An arginine on a helix, offering both a positive charge and a long stem to pack against, marks the site on our target, a putative bacterial pre-16S rRNA nuclease. The binder is a nanobody. All structures and outcomes here are computed, with nothing measured in a lab.

Target: MRLLGLDYGTRRIGVAVSDELAITAQSLCVIVRKTTAADLDKIAGIARERGVSAIVIGYPRRLDGTEGVECERVMRFAGCLESRCGLPVIVWDERFTTRDAEALLLEADMSRKKRKKVIDRVAAALILQGYMDSIKDTPTASRTGDEDS

Starting binder: QVQLQESGGGTVQPGGSLKLSCSAAPESFSNIVFTGWFRQAPGQEREFVAGISRSGYLTYYADSVKGRFTISRDNAMNAVYLQMNSVKAEDTAVYYCAAFEPEDYDDDYDDYDYWGQGTQVTVSS

A model of the two together, with the target as the first chain:
């Protein structure tokens, strides 16, 4: 069961992929956004080449007064992915994973600028890893209807 | 193209329930990848209320309606619904259905492709 992770942004989409057992996430590439159709075609191609069985997309739950607008756009893009790829799409709250990663980098005595650069480079992998860690002890049958919350 | 028609609006008491419907013609919702409900109160900007994907597995709700409203779809009836429960005076607005089609947009992050004419919901206090 290989998963694809996405860090959705206005200019770029970060892409990560898991191993076949969905234990470890690794950064794969960054898609420089062009058109929505071209972006979806690139993601669908990667998903097919890697044999992924589901897509995890980051959900920016904490927005500065525009949460509905940004979250709604992510949900529309997730709908497009679902339709274009024919795969389940899981929406995951990326802020929780980013906060934990920053805490660890602080313990490693890393400057604020250095921490931001590391997080930005691996954001998709952090999103995907956070999701995979959250489901380790969860029965798989219960996720189909509840994963959009 | 797709024409959207809302129905089910009307007057409802606070704490009551109302069900809105959105139908598509001449084509069905089968080509629509995401359908949203929006609302606009007098003097306010139009705001997103709820949305649903073509499969129905992806749903999203504005914080102001979570736990009170439920969006659903019925492909046999060619309709998308908004079940409004525990309504409040602040829910008074014109409600619009909007549809997003992947093959017909110019691939920036534009608005929805099709909009209905709206249906009035009035919560009498």
């Amino acid at each position: 069961m290989r998963l694809l992770g996405l860090d959705y942004g206005t200019r770029r989409i970060g892409v990560a992929v898991s191993d076949e057992l969905a234990i470890t996430a690794q950064s794969l590439c960054v898609i420089v956004r062009k058109t929505t159709a071209a972006d979806l075609d690139k993601i669908a191609g990667i998903a097919r080449e890697r044999g992924v069985s589901a897509i995890v997309i980051g959900y920016p739950r904490r927005l500065d007064g525009t949460e509905g607008v940004e979250c709604e756009r992510v949900m529309r893009f997730a709908g497009c992915l679902e339709s274009r790829c024919g795969l389940p799409v899981i929406v995951w709250d990326e802020r929780f994973t980013t906060r934990d990663a920053e805490a660890l980098l602080l313990e490693a005595d890393m400057s604020r600028k250095k921490r931001k650069k590391v997080i930005d480079r691996v954001a998709a992998a952090l999103i995907l890893q956070g999701y995979m860690d959250s489901i380790k002890d969860t029965p798989t049958a219960s996720r189909t209807g509840d994963e959009d919350s | 193209q797709v024409q959207l028609q809302e129905s089910g609006g009307g007057t409802v008491q606070p704490g009551g329930s109302l069900k809105l419907s959105c139908s598509a013609a001449p084509e069905s919702f089968s080509n629509i990848v995401f359908t949203g409900w929006f609302r606009q109160a007098p003097g306010q900007e139009r705001e997103f209320v709820a949305g649903i994907s073509r499969s129905g597995y992806l749903t999203y709700y504005a914080d102001s309606v979570k736990g009170r409203f439920t969006i659903s779809r019925d492909n046999a009836m060619n309709a998308v619904y908004l079940q409004m429960n525990s309504v409040k005076a602040e829910d008074t607005a014109v409600y619009y259905c909007a549809a997003f089609e992947p093959e017909d947009y110019d691939d920036d992050y534009d608005d929805y492709d099709y909009w209905g004419q709206g249906t009035q919901v009035t919560v009498s206090s």

That arginine is target R76. Numbering runs sequentially along each chain, not by an antibody scheme, and residues belong to the binder unless marked as the target's. Each mutant is compared with the parent sequence, the best design so far.

## Mutant 1

Q: In CDR3, D107 grazes target K34, T35 and T36, while Y112 hydrogen-bonds to target E72 and packs against it and R76. If I introduce D107S/Y112W, does predicted binding go down?

A: No, it goes up greatly, and this becomes the parent sequence. W112 keeps the hydrogen bond and the packing on target R76, while S107 makes no lasting contact. A broader ring may suit the arginine, or shedding a negative charge may help.

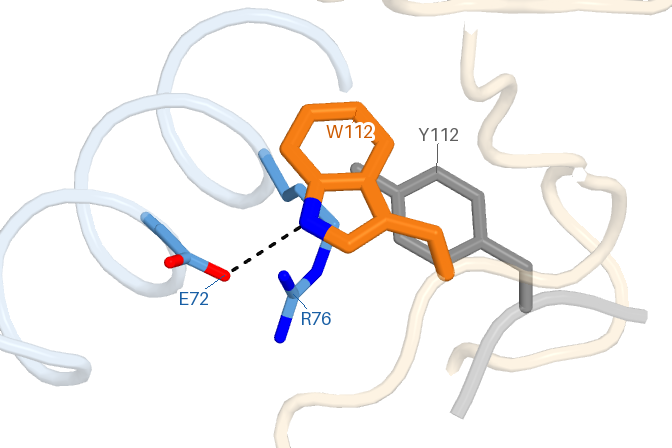
Y112W beside target E72 and R76, with the old side chain gray, the new one orange and target residues blue. These views use one predicted model apiece and draw its polar contacts as dashes; the text counts only contacts that most of the models share.

## Mutant 2

Q: In CDR3, Y105 hydrogen-bonds to target T36 and packs against T36, A37, L40 and C80. Y109 and D111 only brush target R76. Does Y105F/Y109S/D111I reduce predicted affinity?

A: Yes, it reduces it. F105 retains only target T36, and I111 stays peripheral. S109 gains a backbone hydrogen bond to target R76 as D110 loses one. Reduced packing at 105 may explain the decline.

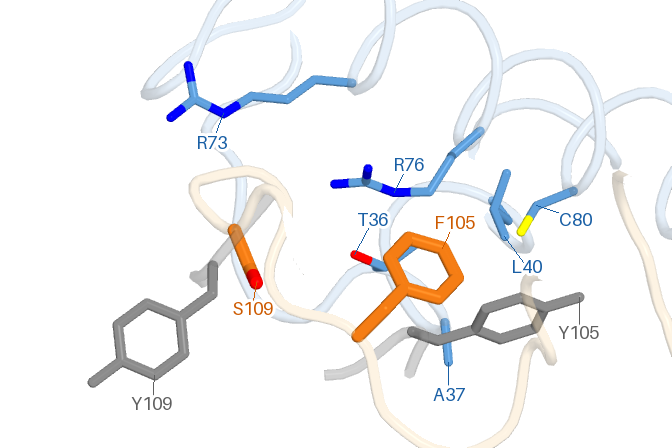
Y105F/Y109S near target T36, L40, R76 and C80.

## Mutant 3

Q: In CDR2, S55 hydrogen-bonds to target E82, and Y60 to target E67 while packing on C71 and M75. CDR3's F100 rests on target R76. Does S55R/Y60M/F100D strengthen, weaken or preserve binding, by your best estimate?

A: Weakens it greatly, by this estimate. The binder shifts, R55 still engages target E82, and M60 keeps only target M75. D100 forms a salt bridge with target R76, which apparently cannot make up for two lost rings.

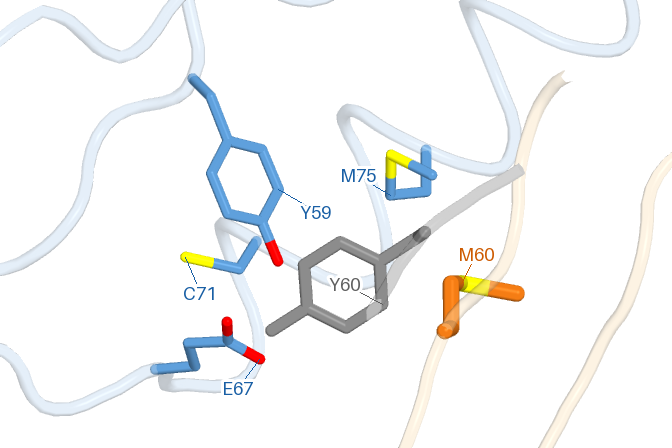
Y60M near target E67, C71 and M75.

## Mutant 4

Q: In CDR1, V33 packs on target G79 and F34 on target M75. CDR3's E101 has no stable contact. Suppose V33S/F34Y/E101K were introduced. What would happen to predicted binding?

A: It would likely improve, so this becomes the parent sequence. The binder repositions, with S33 on target C80 and Y34 spanning target M75 and R76. Framework K66 gains a salt bridge with target E67, while K101 remains unengaged. The new fit may be responsible, but no single change can be credited.

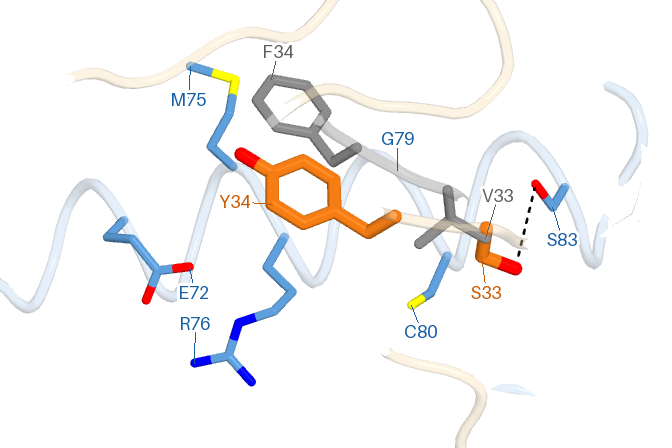
F34Y/V33S near target M75, R76, G79 and C80.

## Mutant 5

Q: In CDR2, S53 skims target G79 and E82, and L58 packs on target M75 and A78. F100 now touches target T36, R76 and C80. What's the predicted binding verdict on S53R/L58I/F100Q?

A: Unfavorable: much weaker binding. No reliable pose emerges, so the new contacts are unknown. A bulky arginine may crowd the helix, and glutamine gives up the aromatic ring.

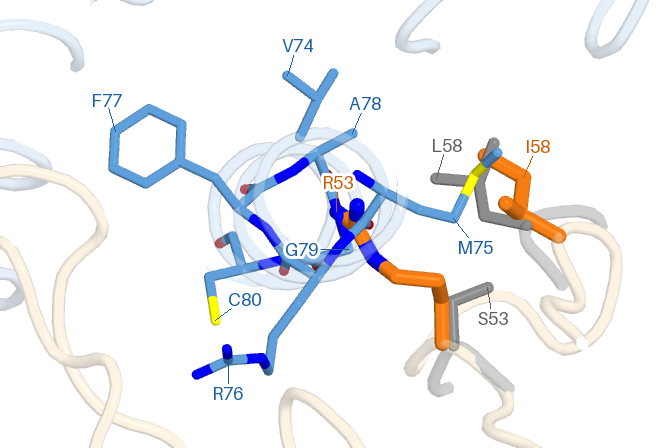
L58I/S53R laid onto the parent's pose, near target M75, A78 and G79.

## Mutant 6

Q: S33 touches target C80, and Y60 lies across target E67, C71, E72 and M75. Which direction does predicted affinity move with S33N/Y60R?

A: Sharply downward. N33 still touches target C80. R60 hydrogen-bonds to target Y59, keeps M75 and forms a salt bridge with E67, but K66 loses its own. One charge pair merely replaces another, probably at the cost of tyrosine's broad packing.

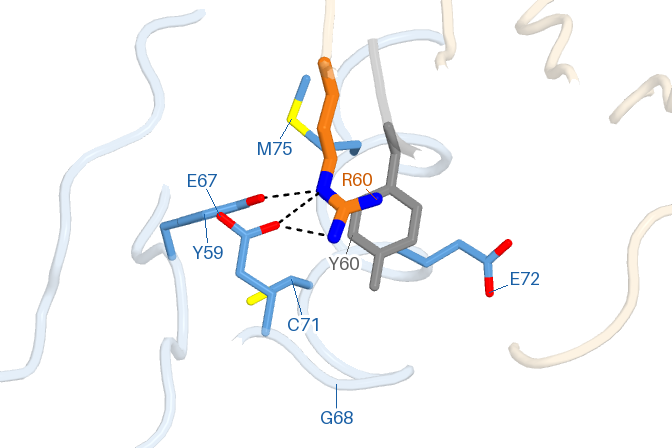
Y60R near target Y59, E67 and M75.

## Mutant 7

Q: Y34 packs on target M75 and R76, and CDR3's D106 hydrogen-bonds to target T35. Y109 now packs on target Y8, R33, T36 and F77, hydrogen-bonding to D39 and, through backbone, R76. If I introduce Y34L/D106F/Y109F, does predicted binding go down?

A: Yes, it drops steeply. In a shifted pose, L34 keeps its partners, F106 disengages, and F109 moves to target T36, L40 and C80. The lost hydrogen bonds may have anchored CDR3.

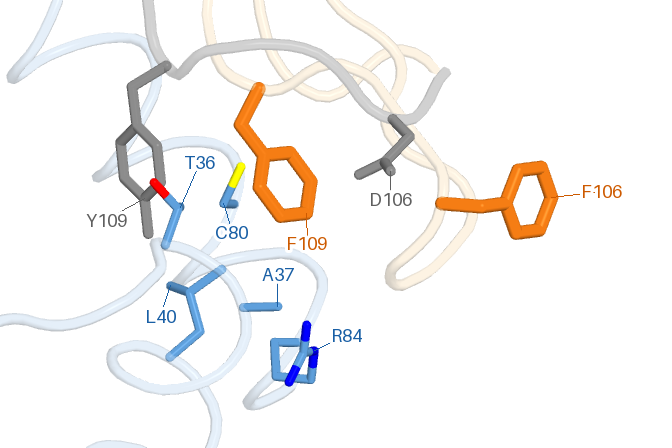
Y109F/D106F near target T36, L40 and C80, with the old binder laid onto the new pose.

## Mutant 8

Q: In CDR3, P102 packs on target T36 and C80, and D110 forms a salt bridge with target R73. Does P102N/D110Y reduce predicted affinity?

A: Yes, it reduces it. The binder moves, leaving N102 with glancing contacts and Y110 against target R73 without a charge pair. Proline's rigidity and aspartate's charge may both be missed.

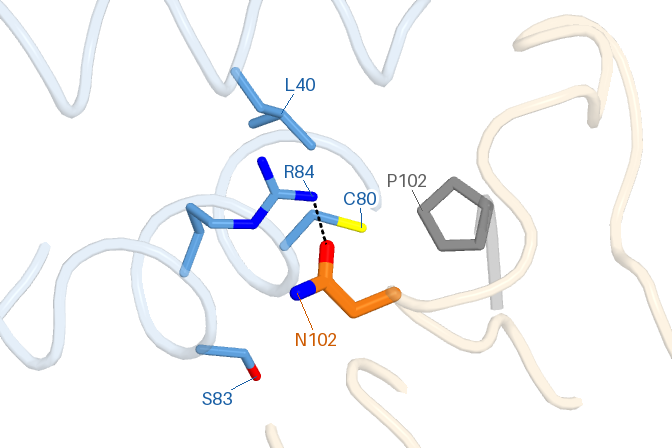
P102N near target L40, C80 and R84, with the old binder laid onto the new pose.

## Mutant 9

Q: S33 touches target C80, F100 covers target T36, R76 and C80, and S107 grazes target T35 and T36. Would you estimate that S33T/F100D/S107G strengthens, weakens or preserves binding?

A: Weakens it greatly, by this estimate. T33 adds target S83, and G107 makes a backbone hydrogen bond to target T36. D100 again pairs with target R76 but leaves T36 and C80, suggesting that coverage matters more here than charge.

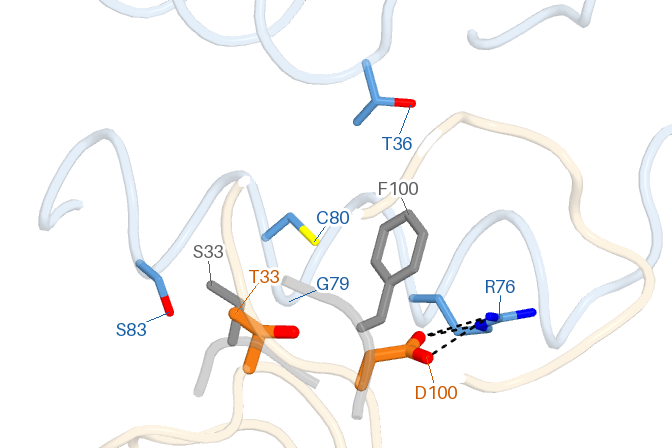
S33T/F100D near target T36, R76, C80 and S83.

## Mutant 10

Q: P102 sits against target T36 and C80, and D106 hydrogen-bonds to target T35. Suppose P102R/D106Q were introduced. What would happen to predicted binding?

A: It would probably weaken. The pose shifts, R102 hardly reaches target C80, and Q106 only brushes target T35 and A37. These longer, flexible side chains seem to fit less snugly.

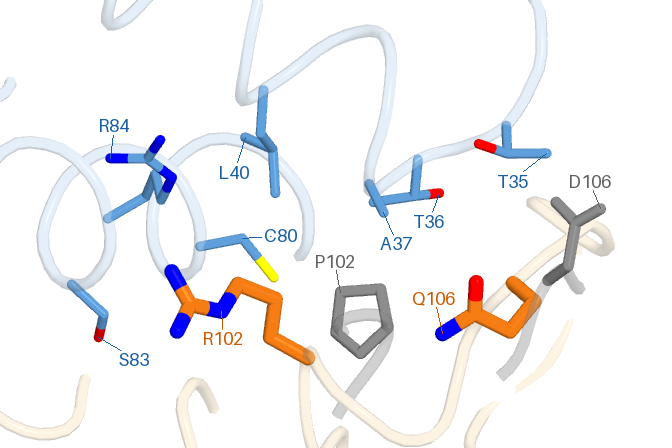
P102R/D106Q near target T35, T36, A37 and C80.

## Mutant 11

Q: F100 packs on target T36, R76 and C80, while Y109 nestles among target Y8, R33, T36 and F77 and hydrogen-bonds to D39 and R76. What's the predicted verdict on F100Y/Y109S?

A: Unfavorable: weaker binding. Y100 keeps target R76 and C80 but loses T36, and S109 makes no steady contact. Serine is probably too small to replace the ring.

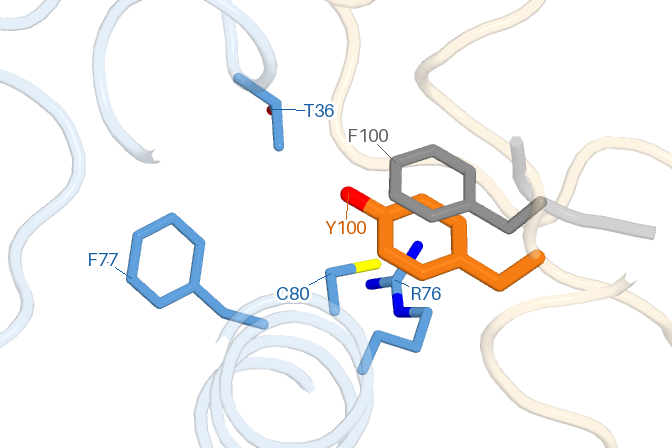
F100Y near target T36, R76 and C80.

## Mutant 12

Q: S53 skims target G79 and E82, S55 hydrogen-bonds to target E82, and Y60 covers target E67, C71, E72 and M75. Which direction does predicted affinity move with S53T/S55T/Y60K?

A: Far downward, with no dependable pose to inspect. Lysine could complement the target's glutamates but lacks a flat packing face, and the threonines may crowd the helix.

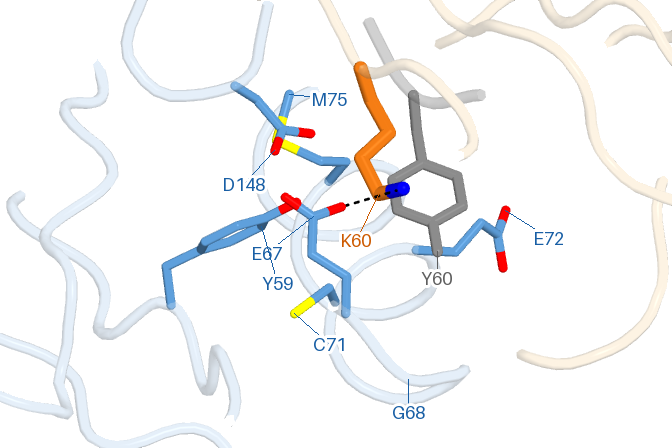
Y60K near target E67, C71, E72 and M75.

## Mutant 13

Q: Y60 lies across target E67, C71, E72 and M75, F100 covers target T36, R76 and C80, and D110 pairs with target R73. If I introduce Y60E/F100W/D110G, does predicted binding go down?

A: Yes, it drops heavily, and the binder cannot be placed with confidence. Plausibly, E60 repels the target's glutamates, W100 is too bulky, or the salt bridge is missed.

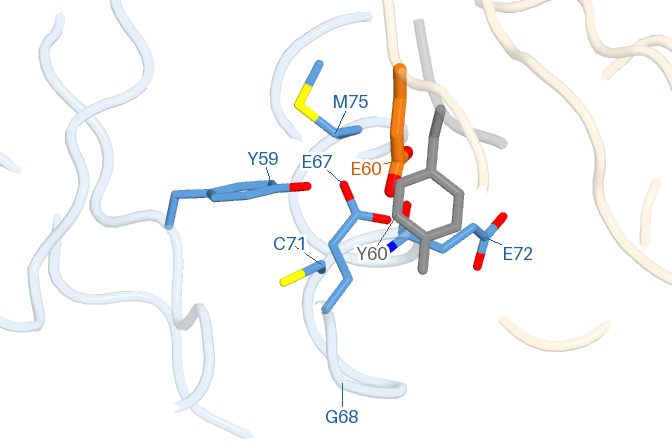
Y60E near target E67, C71, E72 and M75.

## Mutant 14

Q: D106 hydrogen-bonds to target T35, and D110 forms a salt bridge with target R73. Does D106N/D110F reduce predicted affinity?

A: Yes, it reduces it greatly. N106 only grazes target T35, while F110 packs on target R73 and makes a backbone hydrogen bond to R76. Losing both aspartates' interactions probably hurts, though the contacts don't explain so large a fall.

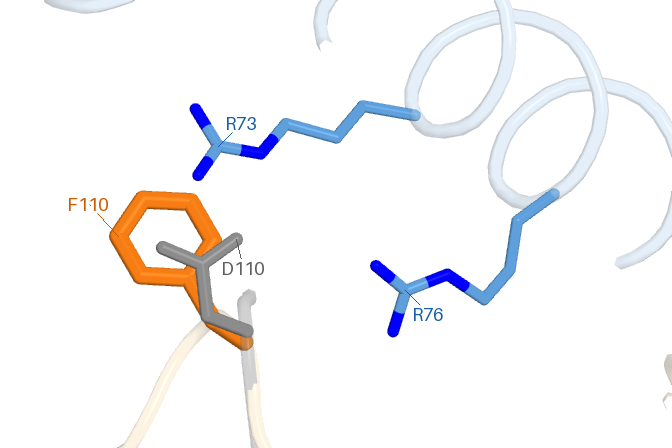
D110F near target R73 and R76.

## Mutant 15

Q: F100 touches target T36, R76 and C80, D106 holds target T35, and D110 pairs with target R73. By your estimate, does F100Y/D106M/D110R strengthen, weaken or preserve binding?

A: Weakens it, by this estimate. Y100 again loses target T36, and M106 disengages. R110 packs against target R73, probably trading attraction for repulsion.

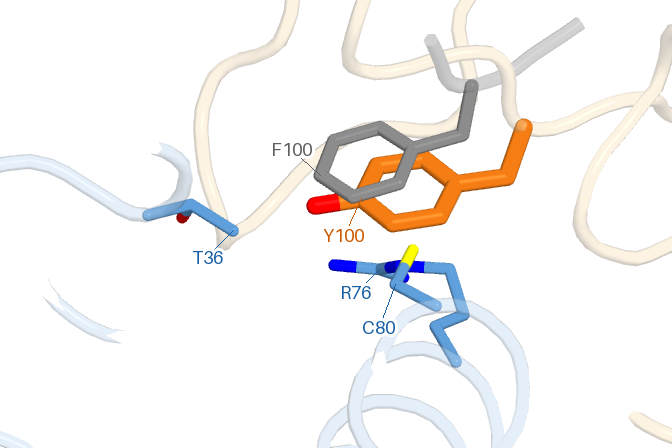
F100Y near target T36, R76 and C80.

## The resulting design

Mutant 4 is the best overall, carrying V33S/F34Y/E101K/D107S/Y112W. It is predicted to bind far better than the start, with a moderately confident interface.

Final binder: QVQLQESGGGTVQPGGSLKLSCSAAPESFSNISYTGWFRQAPGQEREFVAGISRSGYLTYYADSVKGRFTISRDNAMNAVYLQMNSVKAEDTAVYYCAAFKPEDYDSDYDDWDYWGQGTQVTVSS

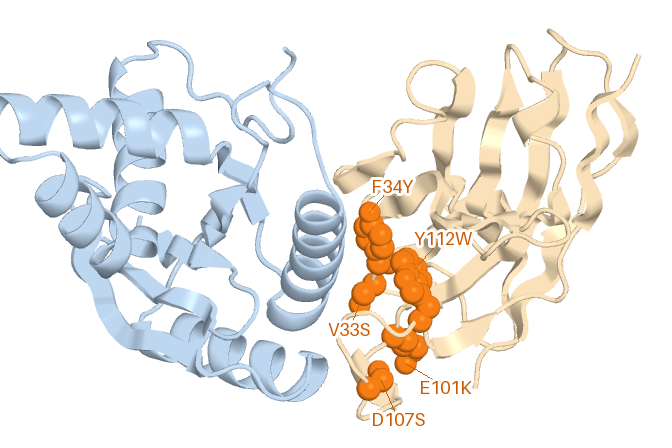
The final complex, with the target pale blue, the binder pale orange and changed side chains as orange spheres.

## What this target wants

Every mutant combines changes, so these preferences are inferences. The predictions favor aromatic cover along the target's helix: Y60 over target C71, E72 and M75, Y34 over target M75 and R76, and F100 and W112 against target R76. Y109 adds a ring beside target Y8 and F77, with a hydrogen bond to D39.

Around this core, they favor L58 on target M75 and A78, small S33 and compact P102 at target C80, and hydrogen bonds from R54, S55 and D106 to target S83, E82 and T35, respectively. Charge pairs join D110 to target R73 and K66 to target E67.

The predictions argue against trading the rings at 60 and 100 for charges, even complementary ones, and against shrinking Y109, enlarging S53 or P102, or giving up the aspartates at 106 and 110.